Substitutions in a minibinder against a DUF177 domain-containing protein

The surface that this binder covered on its target, a DUF177 domain-containing protein from Lactobacillaceae, included an exposed beta strand, the loops on either side of it, and a helix and loop near the C-terminus. It mixed hydrophobic side chains with charged ones. All structures and binding outcomes described here were predicted by computation, and none was measured.

Target sequence: MEWTLSELRRFEDEPMHLQRTLDLKNAMKKRFPQQILAISPVQVDGFVTYDRGDATVAMQIKATVTVPSTRSLLPVELGLDFSFTESYTSDPAHLDRYDTENDLVFVLADGQTPIKFDEAVMENIIEQIPSRVLTPEEKAGASMPNGKDWDVKEEGSTDQEEVNSVDPRLAKLKELFPDQDKED

Starting sequence of the 70-residue minibinder: SDIVYYDLALLYKDKDGIYFLRVIRDDGSYLLRRLRITDEELEDVKNMIREYVKDGRIEEFEYRDETEEN

The two are predicted to dock like this:
């Protein structure tokens, strides 16, 4: 589903309550084939508001995704229960209303450019997937999923590598590329 | 074929020395983020963005230093 800012203007006095179950299985696997092996029906519940020319989408998302382990590529199920808030404006001067470090604000190309809600949901689901995903066996350290060759290359990594292997300064950049990060 | 990508990543240092990243989508919409990075971190950030260009997630990357342009 999608809306323009002009269509959302009617919710200036009373927010739109959106409560849906989305079937994103085919779209998620098509758009993110390397990250998404399966996804449950996606429950969305929240509000779309309009204020002084801007729209804000605030949603609670519940879903189960199946993703490959970052170590072995074996399937791992992740239960997702999170919220996101994104704002949309057609006027760059409105960016002063927001904290550009912490707020997600999109500047639409013009007032007729649609807010693509289903795409926003899919992108936010991808962002919730941890940079490191392990099977229960891999978390326990009970097995070596593929032997020594790749573990040797990252060998300082089996115990403390997830602490050391991701540069925190570069992790901020991943927030801008939700469809695939470079480590997956 | 269905990789989501951006047309342009513009990394810039403004006149006050603050780093920003603007990521422009194919419909002309963009996200603007302030980056809390140091001058020493700049080349690492550029290289990360260049990897996204190499992978086809971004079509074009530009860096601009507005402290030098006056």
């Amino acid at each position: 589903m999608e809306w323009t800012l002009s269509e959302l203007r009617r919710f200036e006095d009373e927010p739109m309550h959106l409560q849906r179950t989305l079937d994103l299985k085919n779209a998620m696997k098509k758009r993110f084939p390397q990250q998404i092996l399966a996804i449950s029906p996606v429950q969305v519940d929240g509000f779309v508001t309009y204020d002084r020319g801007d729209a804000t989408v605030a949603m609670q998302i519940k879903a189960t995704v199946t993703v490959p382990s970052t170590r072995s590529l074996l399937p791992v199920e992740l239960g997702l229960d999170f919220s996101f808030t994104e704002s949309y404006t057609s006027d760059p001067a409105h960016l002063d209303r927001y904290d550009t470090e912490n707020d997600l604000v999109f500047v639409l190309a013009d007032g007729q450019t649609p807010i693509k809600f289903d795409e926003a949901v899919m992108e936010n689901i991808i962002e919730q997937i941890p940079s490191r995903v392990l099977t229960p066996e891999e978390k326990a350290g009970a097995s070596m999923p593929n032997g020594k060759d790749w573990d040797v290359k990252e060998e300082g990594s089996t115990d403390q590598e997830e602490v050391n292997s991701v540069d925190p300064r570069l992790a901020k950049l991943k927030e801008l590329f939700p469809d695939q990060d470079k480590e997956d | 074929s269905d990789i989501v990508y951006y047309d342009l990543a513009l990394l810039y240092k403004d006149k006050d020395g603050i780093y920003f990243l603007r990521v422009i989508r194919d419909d002309g919409s963009y996200l603007l983020r302030r980056l809390r990075i140091t001058d020493e971190e700049l080349e690492d950030v550029k290289n990360m963005i260049r990897e996204y260009v190499k992978d086809g997630r971004i079509e074009e990357f530009e860096y601009r230093d507005e402290t030098e342009e006056n």

In the starting model, the binder's third strand ran alongside target residues Leu104 to Val107, while its first helix lay against target Arg169, Leu170, Leu173 and Phe177. Each trial altered the running best, initially this starting design, and was compared with it.

Trial 1 made the substitution Y30H in the binder's third strand, where Tyr30 formed a backbone hydrogen bond with target Val107 and packed against it. The variant was predicted to bind far less tightly than the running best. It could not be placed reliably on the target. Histidine can make the same backbone bond, so the loss probably arose from its smaller, more polar ring.

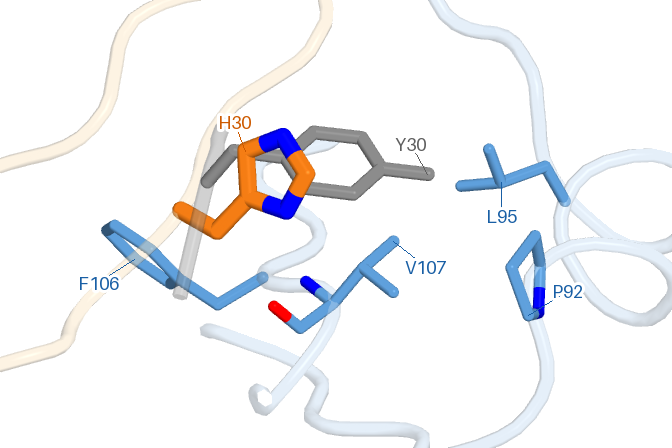
Y30H overlaid on the earlier design's pose, with the old side chain in gray, the new one in orange, and target Pro92, Leu95, Phe106 and Val107 in blue. Here and below, any dashes link polar atoms that lie close in one sampled model; some don't hold up in repeat predictions, and the text doesn't count them.

Trial 2 introduced I58F in a binder loop, where Ile58 rested against target Phe177. The predicted interaction with the target suffered, and no dependable arrangement of the complex emerged. Two aromatic rings can pack well together, but only with room to align, and this site may have suited the more compact isoleucine.

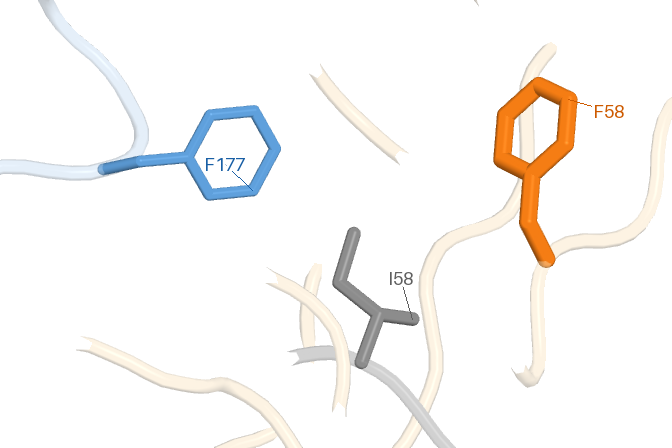
I58F overlaid on the earlier design's pose, beside target Phe177.

Trial 3 tested G28F in the binder's third strand, where Gly28 only grazed target Val107 and Ala109. According to the model, G28F probably impaired recognition of the target severely, leaving the binder's position uncertain. Glycine fits tight spaces and adopts backbone angles that other residues resist, so a bulky ring may have crowded the site or distorted the strand.

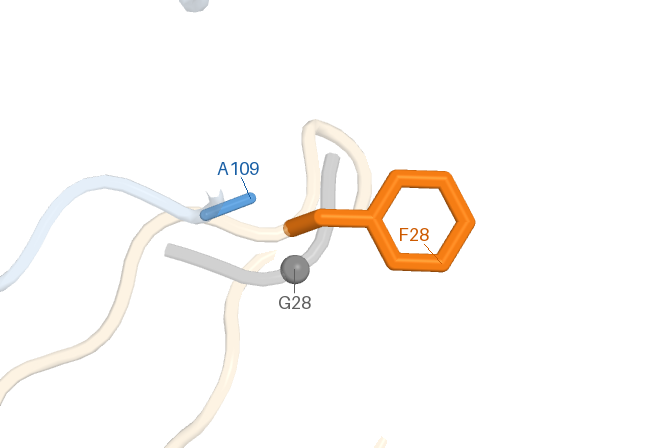
G28F superimposed on the earlier design's pose, near target Ala109.

Trial 4 moved one residue along with S29A. Binder Ser29 touched target Leu108 and hydrogen-bonded to the backbone of Ala109. The substitution yielded a looser predicted binder, with no well-defined placement. Alanine is serine without the hydroxyl, which suggested that this group's hydrogen bond helped hold the strand in place.

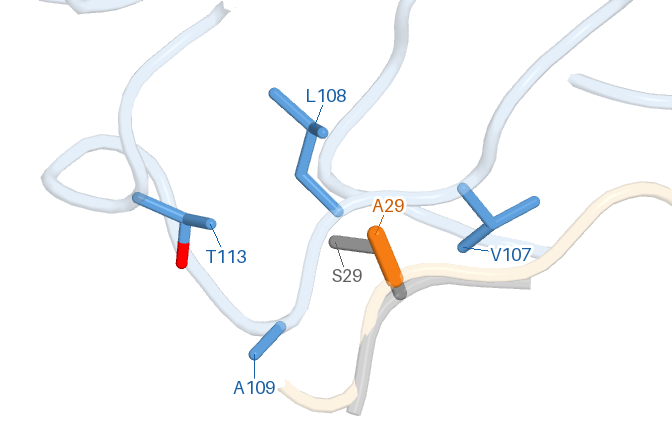
S29A with target Val107, Leu108, Ala109 and Thr113.

Trial 5 used Y30M to replace the binder tyrosine that lay against target Val107. The modelled complex was far weaker than that of the running best, and its geometry was unresolved. Methionine is hydrophobic but flexible, whereas histidine is aromatic but small. Together, the two results suggested that the site favored a large, flat ring.

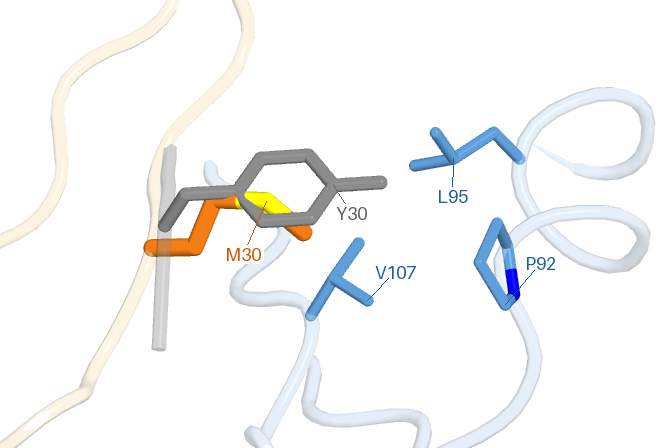
Y30M overlaid on the earlier design's pose, with target Pro92, Leu95 and Val107.

Trial 6 made R33V in the third strand. Binder Arg33 hydrogen-bonded to the backbone of target Glu101, formed a salt bridge with Glu175 and leaned on Leu176. The computed interaction suffered greatly, and no new contacts could be assigned with confidence. Valine suits a strand, but it probably lacked the length and charge needed to link two separate segments of the target.

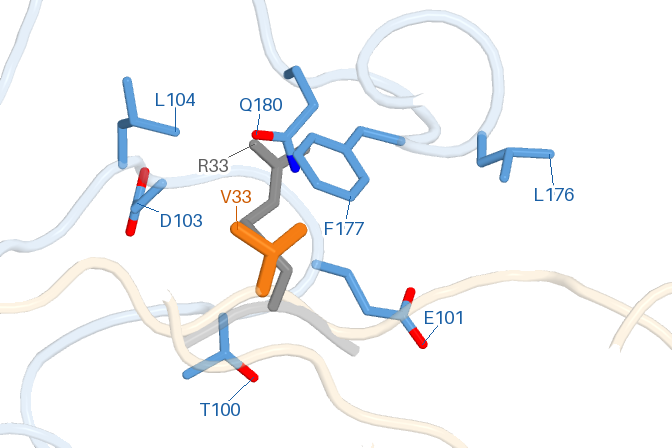
R33V with target Thr100, Glu101, Asp103, Leu104 and Leu176.

Trial 7 tested S29Y, replacing the binder serine that met target Leu108 and the backbone of Ala109. The model indicated that recognition was probably much impaired, and it gave no trustworthy structure of the complex. Tyrosine has a hydroxyl, but carries it far from the backbone on a bulky ring. Taken with S29A, this pointed to a need for both small size and hydrogen bonding.

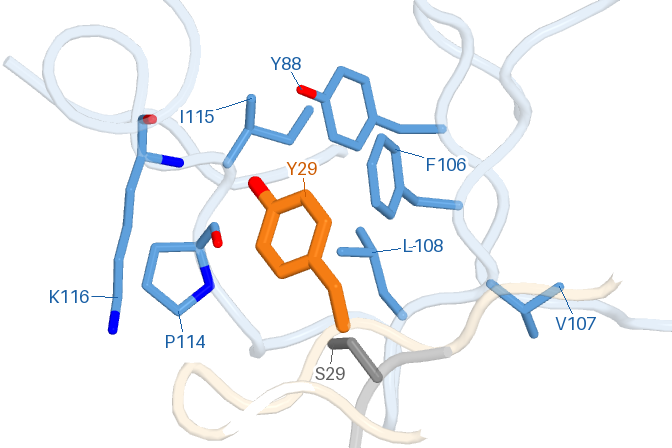
S29Y superimposed on the earlier design's pose, with target Tyr88, Phe106, Leu108 and Lys116.

Trial 8 placed R36H in a binder loop. Arg36 packed against target Glu101 and formed a salt bridge with it, but also sat near the like charge of target Lys172. The result was a binder expected to hold the target more loosely, with no settled position on it. Histidine may have given up the attraction to Glu101 without supplying anything in return. The starting design remained the running best.

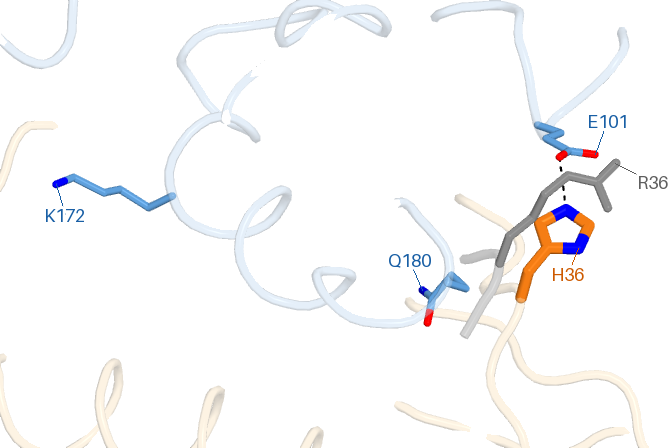
R36H with target Glu101, Lys172 and Gln180.

Trial 9 combined two loop substitutions, D2N and R36P. Binder Asp2 had no lasting contact with the target, while Arg36 paired with target Glu101 close to Lys172. This variant was predicted to bind more tightly than the running best, and both substitutions were carried forward. Asn2 likewise made no lasting contact, and Pro36 packed against Glu101. Binder Arg34 gained a salt bridge to Glu101, while binder Asp44 lost its bridge to target Arg169. Proline may have stiffened the loop and relieved repulsion from Lys172, but neither substitution was tested alone, so the gain belonged to the pair.

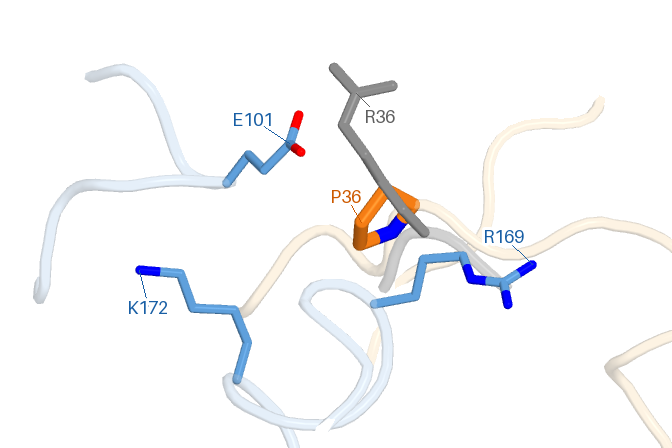
R36P with target Glu101, Arg169 and Lys172.

Trial 10 applied R33T to the new running best, in which binder Arg33 bonded to the backbone of target Glu101, touched Leu104 and paired with Glu175. The predicted interaction suffered heavily, and the binder could not be confidently positioned. Threonine is polar, yet it fared as valine had, which implied that arginine's reach and positive charge mattered more than polarity alone.

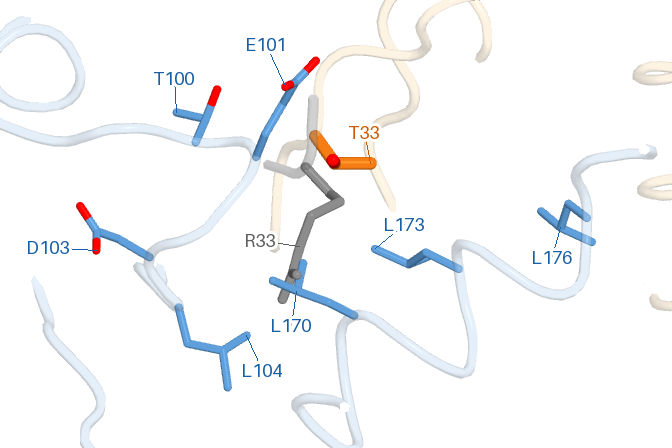
R33T with target Thr100, Glu101, Asp103, Leu104 and Leu176.

Trial 11 paired R25H with R57E. Arg25, in the binder's second strand, lay against target Phe106 and formed a salt bridge with Glu123. Arg57, in a binder loop, hydrogen-bonded to the backbone of target Pro178. Per the model, the pair probably damaged recognition severely, and no reliable complex was obtained. Losing the salt bridge could have been responsible, as could placing a negative charge near target Asp179 and Asp181. The trial did not separate these possibilities.

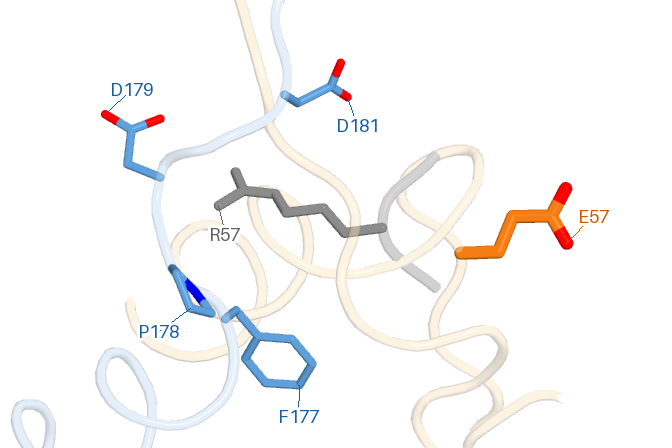
R57E overlaid on the earlier design's pose, with target Phe177, Pro178, Asp179 and Asp181.

Trial 12 made R34M in the third strand. Binder Arg34 shared a backbone hydrogen bond with target Thr100, and met Glu101 through both packing and a salt bridge. The substitution gave a looser binder in the prediction. Met34 kept the backbone bond and packed against both target residues, so the missing charge pair was the likeliest cause.

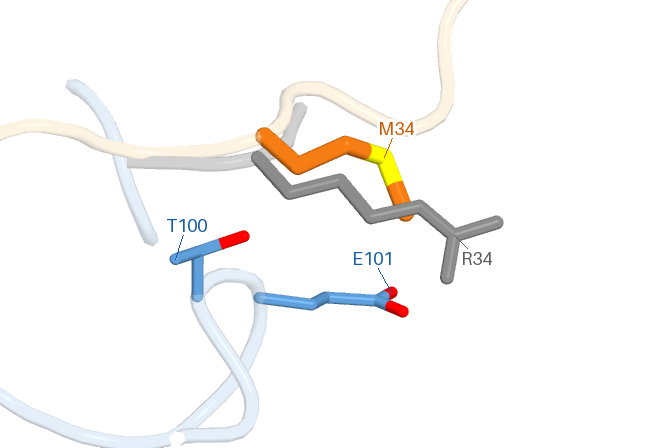
R34M with target Thr100 and Glu101.

Trial 13 tested R57W, replacing the binder arginine that bonded to the backbone of target Pro178. The modelled interaction benefited, and R57W joined the running best. Trp57 packed against Pro178, and binder Tyr5 gained contacts with target Glu123 and Pro178. Aromatic faces often sit well on proline rings, and the added packing apparently outweighed the lost hydrogen bond.

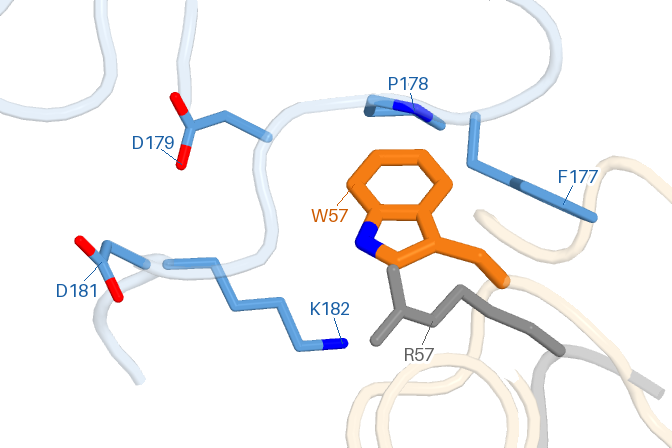
R57W with target Phe177, Pro178, Asp179, Asp181 and Lys182.

Trial 14 combined Y30L and W57Q, changing the binder residues that lay on target Val107 and Pro178, respectively. The variant was computed to bind far less tightly than the running best, and its contacts could not be established. Removing either ring was a plausible cause given the earlier results at these positions, but the share of each remained unknown.

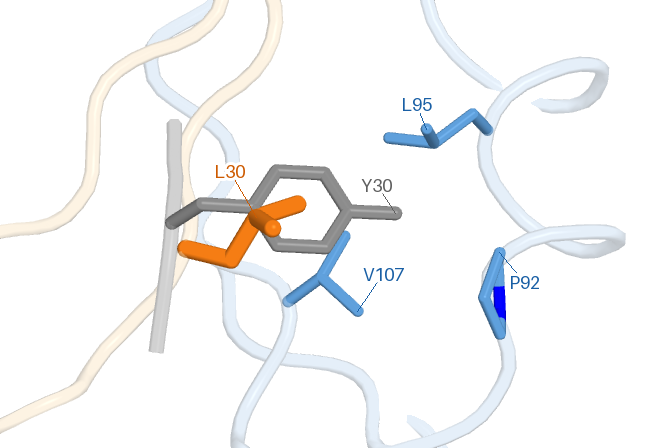
Y30L superimposed on the earlier design's pose, with target Pro92, Leu95 and Val107.

Trial 15 introduced D55E in the binder's first helix, where Asp55 only brushed target Gln180. By the model's estimate, D55E probably impaired recognition of the target. Glu55 made no persistent contact, and binder Tyr5 lost its packing against target Phe32 and Pro178. The effect may have been indirect, since the contacts at position 55 did not explain it.

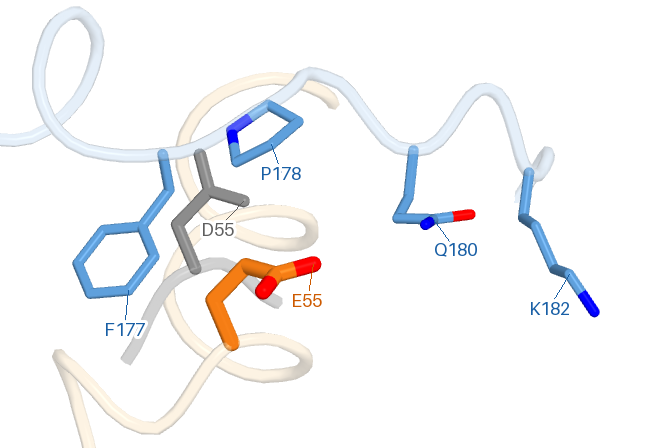
D55E with target Phe177, Pro178, Gln180 and Lys182.

Trial 16 made V23L in the binder's second strand, where Val23 touched target Phe177. It yielded a tighter predicted binder and was carried forward. Leu23 reached both Leu176 and Phe177 of the target. Binder Tyr52 also gained contact with target Leu173, and binder Trp57 with target Phe32 and Phe177. The longer side chain probably filled spare room and helped the surrounding hydrophobic residues settle together.

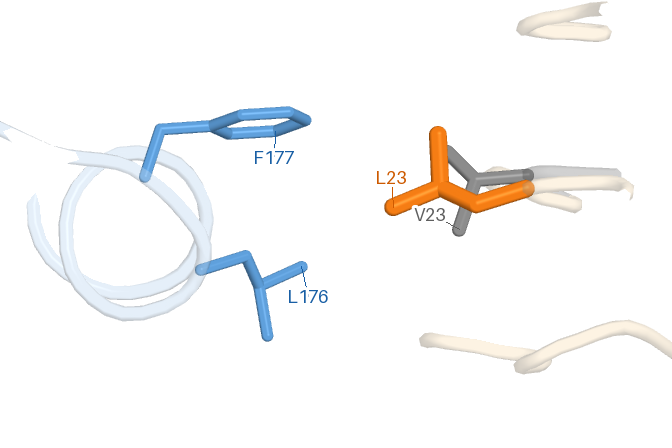
V23L with target Leu176 and Phe177.

Trial 17 tested Y5L in the binder's N-terminal loop, where Tyr5 touched target Phe32, Glu123, Ile126, Glu127, Phe177 and Pro178. The variant was predicted to bind about as tightly as the running best, which was retained. Leu5 contacted only Phe32 and Glu123, suggesting that the tyrosine's wider contacts added little in this design.

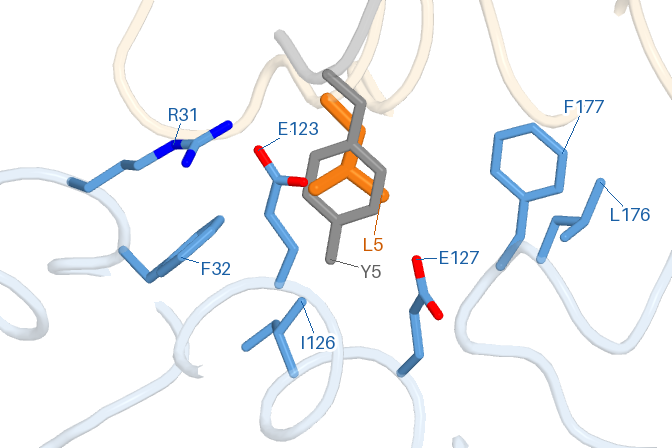
Y5L with target Phe32, Glu123, Ile126, Glu127 and Phe177.

The best design overall was the variant from trial 16, which carried D2N, V23L, R36P and R57W. It ranked far above the starting design in predicted binding, and its interface was modelled with confidence.

Final sequence: SNIVYYDLALLYKDKDGIYFLRLIRDDGSYLLRRLPITDEELEDVKNMIREYVKDGWIEEFEYRDETEEN

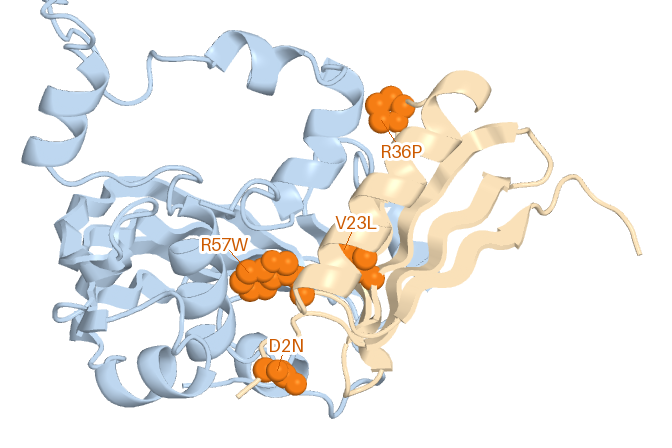
The whole final complex, with the target in pale blue, the binder in pale orange and the side chains that differ from the start as orange spheres.

Taken together, the predictions favored a binder that paired a strand with the target around Val107. Along that binder strand, they preferred glycine to a bulky ring at 28, a small hydrogen-bonding serine at 29 and tyrosine at 30. They also favored long, positive side chains at binder positions 33 and 34, near target Glu175 and Glu101. Proline at binder position 36 was favored in combination with Asn2, while the support for keeping binder Arg25 opposite target Glu123 came from its contacts and a double substitution.

Against the target's hydrophobic patch of Leu173, Leu176, Phe177 and Pro178, the predictions favored closely fitted nonpolar side chains on the binder: leucine at 23, tryptophan at 57 and isoleucine at 58, with either tyrosine or leucine acceptable at 5. The binder changes they most strongly disfavored were adding bulk at 28 or 29, replacing Tyr30 and shortening Arg33. They also argued against the seemingly conservative I58F and D55E, so matching a residue's chemical class was no guarantee of a fit.